A tyrosine stands out on a helix of the target, GimC subunit beta from Nanoarchaeota, where side chains from both of the binder's contacting helices gather around its ring.

Target sequence: MVSEEEITSKYEEFENLRQAYLLIENKRQKVLQDLAETENALKELSNLPDDKKVYFMIGNVLIEKDKKELINKLNEDKEILKVEAEKLKKQSDIYKEKLNSLTKELNDLLKRSNLQSK

Starting minibinder, 79 residues: SLLEIAEREAAMGQKIVKQLENLTMGFLEVHIPAFEFLKNRLEKDIPKMKDEGKKRRGEKALKIILEILEEFYKYRDAN

The two are predicted to dock like this:
């Protein structure tokens, strides 16, 4: 037997899980943006002569760095960001699967309610 | 109550529609089935509502949900 409270509770569970999904997706988008910026910086640095001075911003301060040292730092940052993006993608896919399962259950409950309500 | 959920979801969906160009297909994949469920349930429930105030609320929410789904389908089909 399908009750209104069962359907309402299931939809509220969907709403709660969706909030977690959206938080993960927002964080993932920020990580992907940082990764793209890091990759662009590495590409631009590869076009500069090795003796060119480069500047790196920390907060509001520009700090002069060797090109080679900055490339090494940016490569480390890139790998960290790739790992974080991969972890967030896996979490996002888990939540998306749960959300899809909940909507499937909701539709199944609606079909059962239609068949049982006379 | 499911009517309160539908009203809440209608309001959220209007905000989502304003930002469609910034959204992923994964985002739509999650939201379209949920809004379709609400549409189908409201279409079933509204004719059975005896309280005229609740019926008017349900009809308003349904109209908004249909508009949201139309925008979601247009965006999905264009991408």
């Amino acid at each position: 037997m399908v009750s209104e409270e069962e359907i309402t509770s299931k939809y509220e569970e969907f709403e709660n899980l969706r909030q977690a999904y959206l938080l993960i997706e927002n964080k993932r988008q920020k990580v992907l943006q940082d990764l793209a910026e890091t990759e662009n910086a590495l590409k631009e640095l590869s076009n500069l002569p090795d003796d060119k001075k480069v500047y790196f911003m920390i907060g509001n301060v520009l700090i002069e760095k060797d090109k080679k040292e900055l490339i090494n730092k940016l490569n480390e940052d890139k790998e960290i960001l790739k790992v974080e993006a991969e972890k967030l993608k896996k979490q996002s896919d888990i939540y998306k699967e749960k959300l899809n399962s909940l909507t499937k259950e909701l539709n199944d409950l609606l079909k059962r309610s239609n068949l049982q309500s006379k | 109550s499911l009517l309160e959920i539908a009203e809440r979801e209608a309001a959220m969906g209007q905000k989502i529609v304003k930002q469609l160009e910034n959204l992923t297909m994964g985002f739509l994949e999650v939201h379209i089935p949920a809004f379709e469920f609400l549409k189908n349930r409201l279409e079933k429930d509204i004719p059975k509502m005896k309280d005229e105030g609740k019926k008017r609320r349900g009809e308003k929410a349904l109209k908004i949900i249909l508009e949201i789904l139309e925008e979601f389908y247009k965006y999905r089909d264009a991408n």

The structures and binding effects described here are all computed, and none has been measured.

That tyrosine is target Tyr11, part of a helical surface that mixes hydrophobic residues, such as Phe14, Leu22 and Leu110, with charged ones, such as Glu4, Arg18 and Lys96. Every mutation is made in the binder, and each variant is built on and compared with the incumbent, the best design so far.

## Arg41 to alanine

Our model estimates that p.Arg41Ala boosts binding. In binder helix 2, Arg41 forms a salt bridge with target Glu4 and rests against target Leu110. Alanine keeps only the leucine contact, while binder Leu2 picks up Glu4 through packing and a backbone hydrogen bond, and binder Ile5 leaves target Glu12. Removing the long arginine may let helix 1 settle against Glu4. The variant becomes the incumbent.

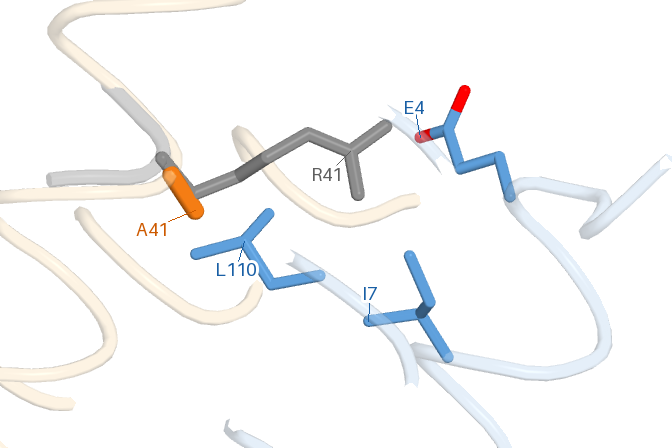
The p.Arg41Ala mutation, with the old side chain gray, the new one orange, and target Glu4, Ile7 and Leu110 blue. These views use one predicted model apiece and draw its polar contacts as dashes; the text counts only contacts that most of the models share.

## Ala34 to serine

Applied to this binder, p.Ala34Ser yields predicted binding equivalent to the incumbent's. Serine preserves alanine's packing from helix 2 against target Tyr11 and Phe14 and adds a hydrogen bond to target Arg18. That bond may only repay the cost of taking a hydroxyl out of water. Ala34 stays.

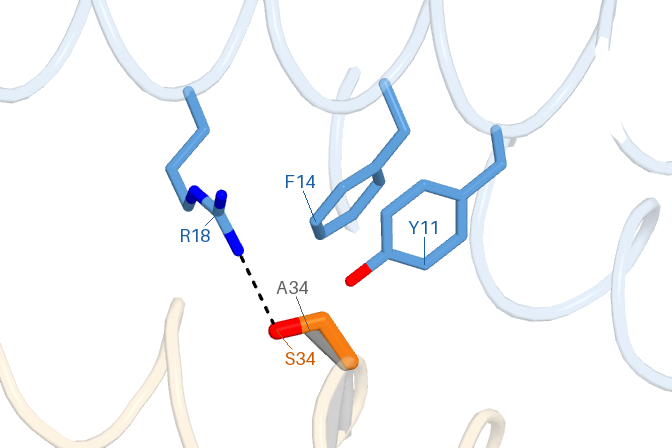
The p.Ala34Ser mutation beside target Tyr11, Phe14 and Arg18.

## Arg8 to histidine

Think of p.Arg8His as neutral for predicted binding. Arg8, in binder helix 1, pairs with target Glu15, whereas the shorter, mostly uncharged histidine finds no lasting partner. The salt bridge therefore seems dispensable, though the incumbent keeps its arginine.

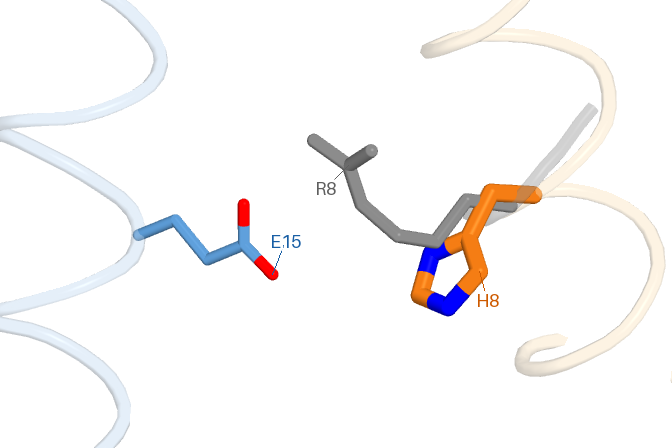
The p.Arg8His mutation with target Glu15.

## Glu9 to valine

With p.Glu9Val on the binder, predicted affinity falls far below the incumbent's. From helix 1, Glu9 packs against and hydrogen-bonds to target Tyr11 and forms a salt bridge with target Arg18, despite the like charge of target Glu15 nearby. Valine can supply neither polar interaction, which may explain why the model cannot place this variant reliably. Glu9 stays.

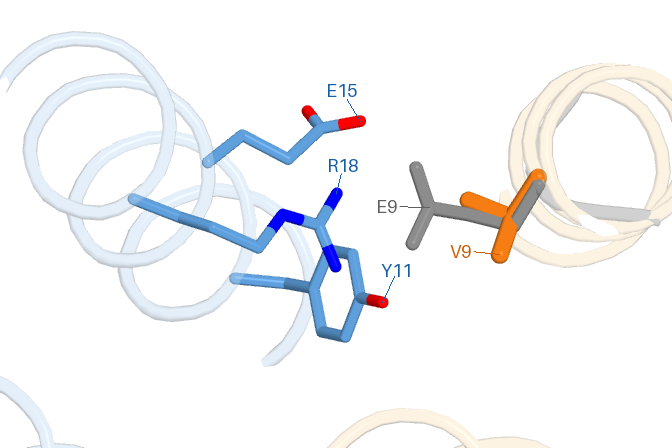
The p.Glu9Val variant laid onto the incumbent's pose, with target Tyr11, Glu15 and Arg18.

## Asn40 to arginine

Once p.Asn40Arg is introduced, the binder is predicted to be neither tighter nor weaker. Asn40 in helix 2 only grazes target Leu110. Arginine reaches a hydrogen bond with target Asn107, but binder Ala34 loses its packing against target Tyr11. The changes may cancel, and the incumbent stands.

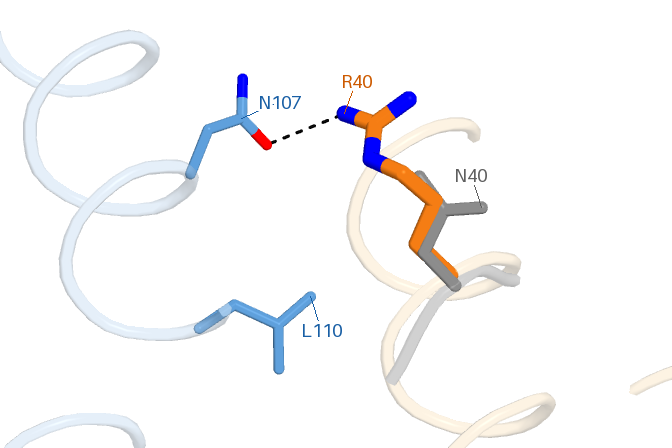
The p.Asn40Arg mutation beside target Asn107 and Leu110.

## Pro33 to tryptophan

Our model estimates that p.Pro33Trp strengthens binding. Proline touches only target Thr103, while the broad indole ring also covers target Lys96, Leu99 and Asn100. Elsewhere, binder Phe27, Lys44 and Lys54 gain contacts with target Tyr21, Lys111 and Lys118 respectively, and binder Ala34 leaves target Tyr11. Burying more surface probably helps, as may removing a proline from helix 2. Trp33 joins Ala41 in the incumbent.

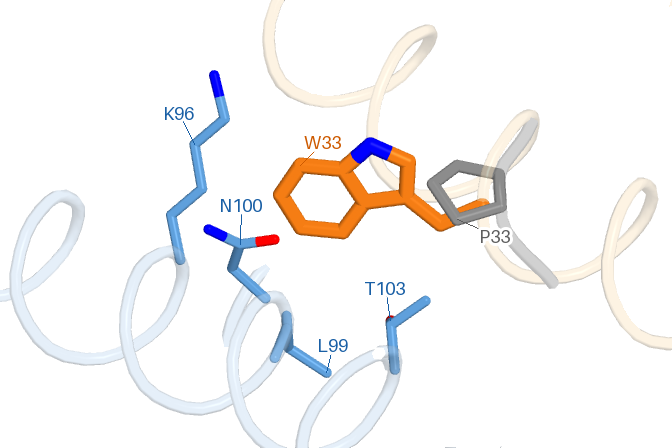
The p.Pro33Trp mutation with target Lys96, Leu99, Asn100 and Thr103.

## Lys48 to arginine

Applied to the incumbent, p.Lys48Arg yields an equivalent binder in the prediction. Either positive side chain hydrogen-bonds from helix 2 to target Asn114. Binder Asp45 and Lys54 lose their contacts with target Ser117 and Lys118, suggesting that the target's very end contributes little. Lys48 is retained.

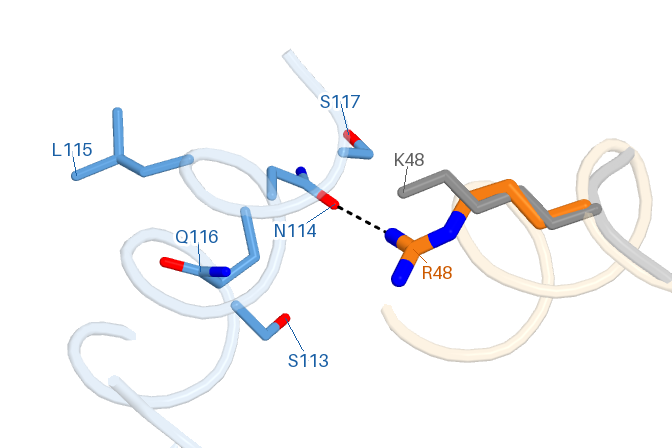
The p.Lys48Arg mutation beside target Ser113 through Ser117.

## Glu29 to aspartate

Think of p.Glu29Asp as a predicted downgrade to binding. Glu29 in binder helix 2 lies against target Lys96 and pairs with its charge. Aspartate, one methylene shorter, makes no stable contact, so reach appears to matter. Binder Lys44 also trades its hydrogen bonds to the target backbone for packing against target Asn114. Glu29 stays.

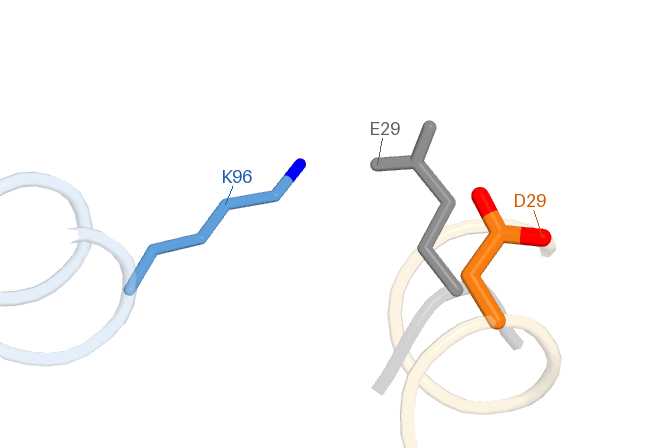
The p.Glu29Asp mutation with target Lys96.

## Phe27 to tryptophan

With p.Phe27Trp on the binder, computed affinity drops sharply relative to the incumbent. Phe27, early in helix 2, nestles among target Tyr21, Leu22, Glu25 and Asn26. With tryptophan, no trustworthy arrangement of the complex emerges, perhaps because the larger rigid ring does not fit. The variant is set aside.

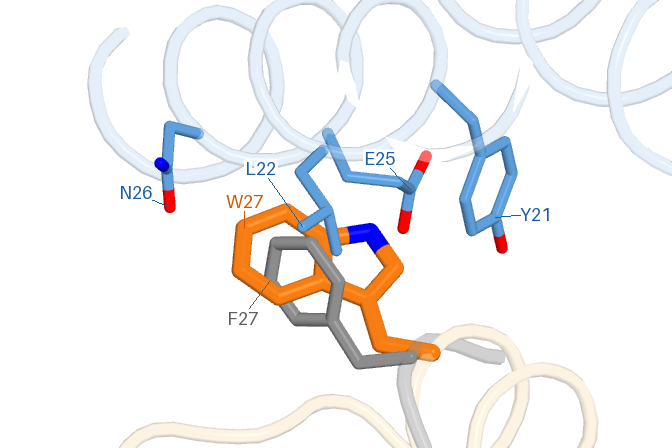
The p.Phe27Trp variant laid onto the incumbent's pose, with target Tyr21, Leu22, Glu25 and Asn26.

## Glu9 to phenylalanine

Once p.Glu9Phe is introduced, the binder is predicted to become much weaker. It docks differently, with phenylalanine against target Thr8, Tyr11 and Glu12, and without this position's hydrogen bond to Tyr11 or salt bridge to target Arg18. As with valine, hydrophobic surface seems a poor substitute for those polar links. Glu9 remains.

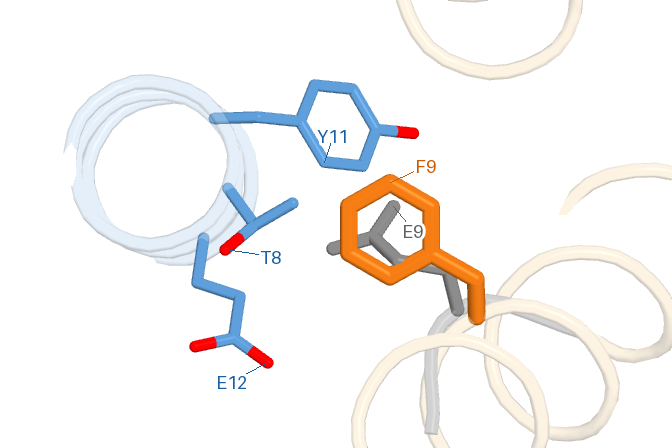
The p.Glu9Phe mutation with target Thr8, Tyr11 and Glu12, the incumbent laid onto the new pose.

## Asn40 to aspartate

Our model estimates that p.Asn40Asp leaves binding essentially unchanged. Asparagine skims target Asn107 and Leu110, and aspartate skims only Leu110. Binder Leu2 and Lys44 lose contacts with target Thr8 and Lys111 at no evident cost. Position 40 tolerates either charge, as befits the rim of an interface, and Asn40 stays.

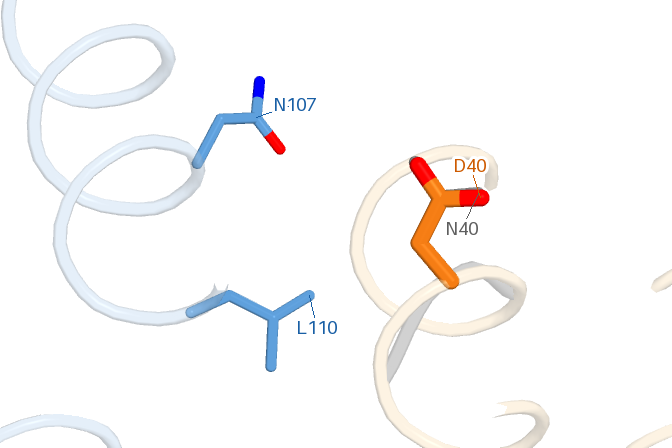
The p.Asn40Asp mutation beside target Asn107 and Leu110.

## Phe27 to glutamate

Applied to this binder, p.Phe27Glu yields far looser predicted binding, with no dependable docking. The ring that covers target Tyr21 and Leu22 gives way to a carboxylate, which is costly to bury and may be repelled by target Glu25. The incumbent is unchanged.

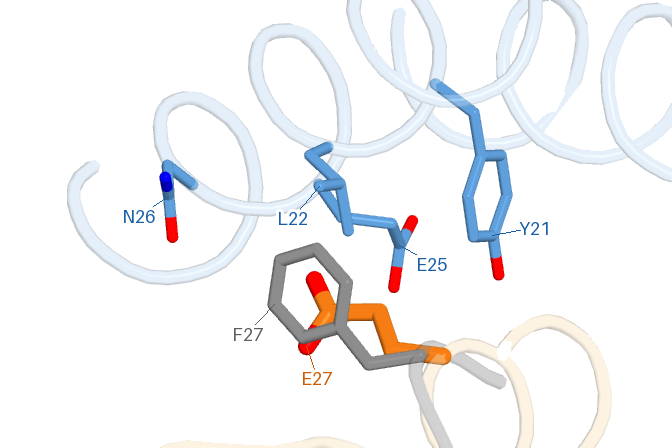
The p.Phe27Glu variant laid onto the incumbent's pose, with target Tyr21, Leu22, Glu25 and Asn26.

## Leu38 to phenylalanine

Think of p.Leu38Phe as a large downgrade to modelled binding. Both side chains pack from helix 2 against target Tyr11, but the phenylalanine variant sits differently on the target. The original arrangement may lack room for the ring, so Leu38 is kept.

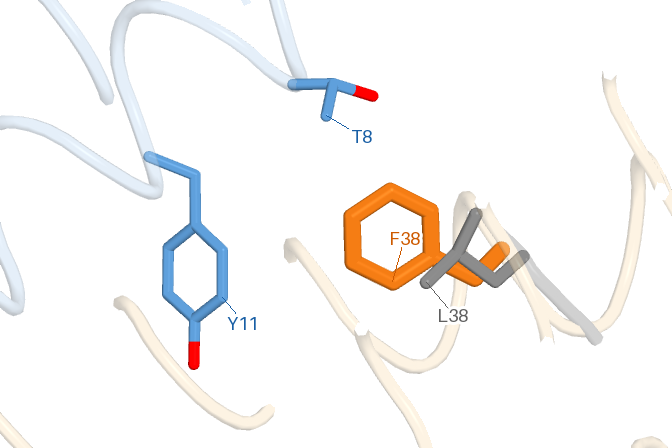
The p.Leu38Phe mutation with target Thr8 and Tyr11, the incumbent laid onto the new pose.

## Phe27 to methionine

With p.Phe27Met on the binder, predicted affinity rises above the incumbent's. Methionine gives up target Tyr21 but keeps Leu22, Glu25 and Asn26. Binder His31 now hydrogen-bonds to target Arg18 and leans on Leu22, while binder Arg8 and Phe37 let go of target Glu15 and Asn107. A flexible, nonpolar chain plausibly fits where bulky tryptophan and charged glutamate do not, and lets His31 approach. Met27 is carried forward.

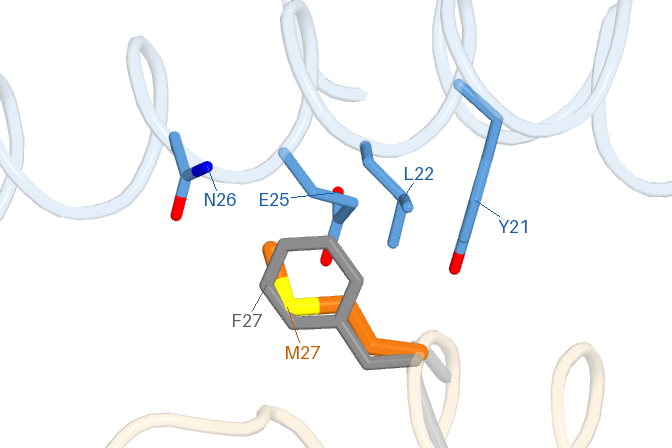
The p.Phe27Met mutation among target Tyr21, Leu22, Glu25 and Asn26.

## Ser1 to histidine

Once p.Ser1His is introduced, the binder is expected to become far weaker. Ser1, in the loop that begins the chain, just brushes target Glu4 and Thr8. Histidine holds no contact, and the binder shifts position. Such faint original contacts do not explain so large a loss. Ser1 stays.

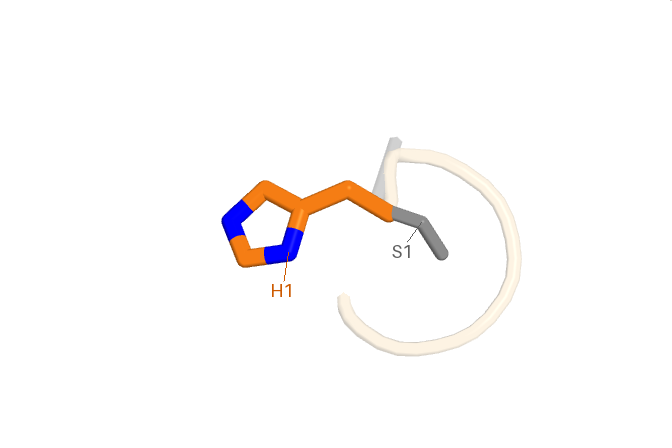
The p.Ser1His mutation, with the incumbent laid onto the new pose.

## Phe35 to tyrosine

Our model estimates that p.Phe35Tyr makes no appreciable difference to binding. Either ring, on binder helix 2, has only glancing contact with target Arg18, and the added hydroxyl gains no target partner. The incumbent keeps Phe35.

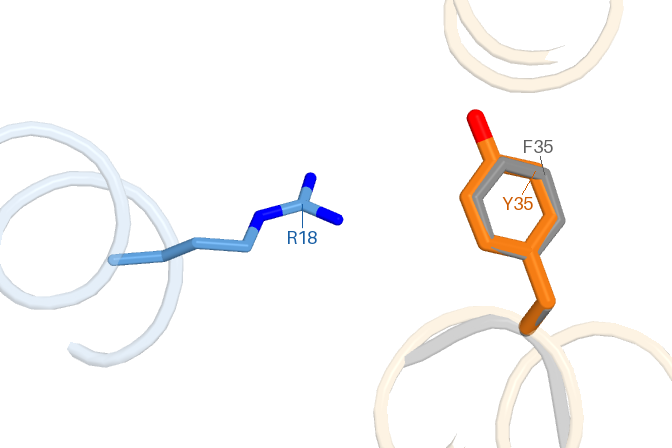
The p.Phe35Tyr mutation with target Arg18.

## Leu2 to methionine

Applied to the incumbent, p.Leu2Met yields a much looser binder in the model. Leu2, at the start of helix 1, holds target Glu4 through packing and a backbone hydrogen bond. With methionine both vanish and the docking changes, suggesting that leucine's branched shape helps seat this end of the helix. Leu2 remains.

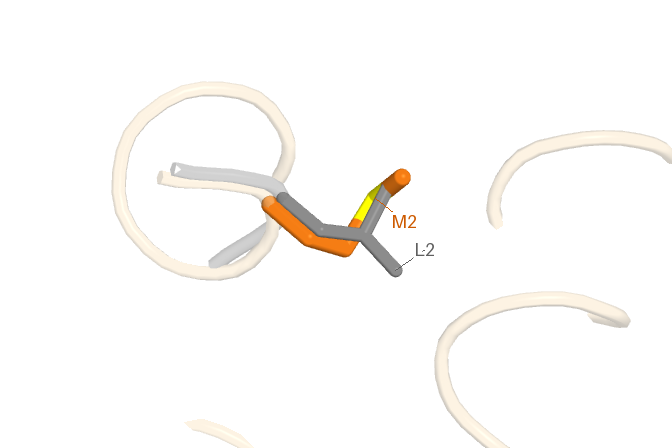
The p.Leu2Met mutation, with the incumbent laid onto the new pose.

## Met12 to glutamine

Think of p.Met12Gln as a neutral mutation for predicted binding. Met12 in binder helix 1 scarcely reaches target Arg18, and glutamine makes no persistent contact, so there seems little to lose. Met12 stays.

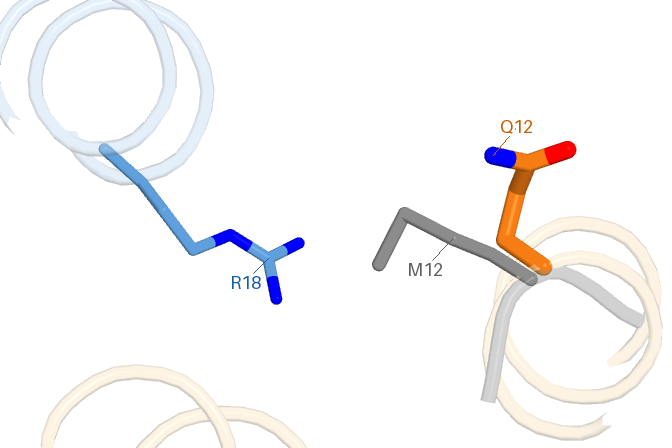
The p.Met12Gln mutation with target Arg18.

## What the target favors

The best design carries p.Pro33Trp+p.Arg41Ala+p.Phe27Met. It is predicted to bind far better than the starting design, and its interface is modelled with confidence.

Final sequence: SLLEIAEREAAMGQKIVKQLENLTMGMLEVHIWAFEFLKNALEKDIPKMKDEGKKRRGEKALKIILEILEEFYKYRDAN

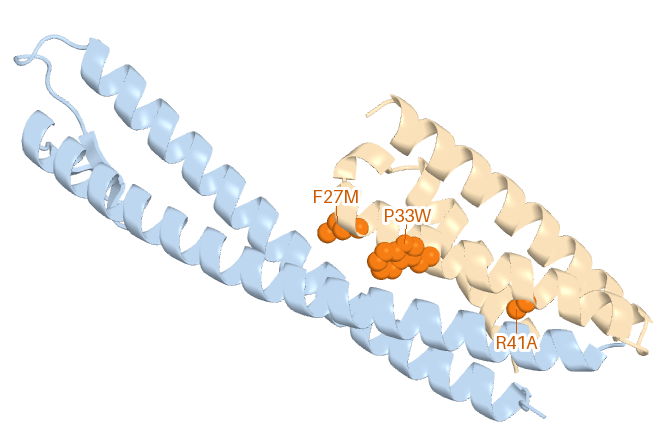
The final complex, with the target pale blue, the binder pale orange, and side chains that differ from the start as orange spheres.

The predictions favor a binder that surrounds target Tyr11, with glutamate at position 9 linking it to target Arg18 and leucine at 38 against its ring. Binder Ile5 and Phe37 also pack there, though no variant tests them. Along helix 2, the model prefers a flexible hydrophobic residue at 27, an acid long enough to reach target Lys96 at 29, a broad aromatic at 33 and a small side chain at 41. Binder positions 8, 12, 34, 35, 40 and 48 tolerate the substitutions tried without benefiting, even when a hydrogen bond is added.

The predictions argue against hydrophobic replacements for binder Glu9, extra bulk at 27 or 38, negative charge at 27, a shorter acid at 29, and disturbing binder Ser1 or Leu2 beside target Glu4.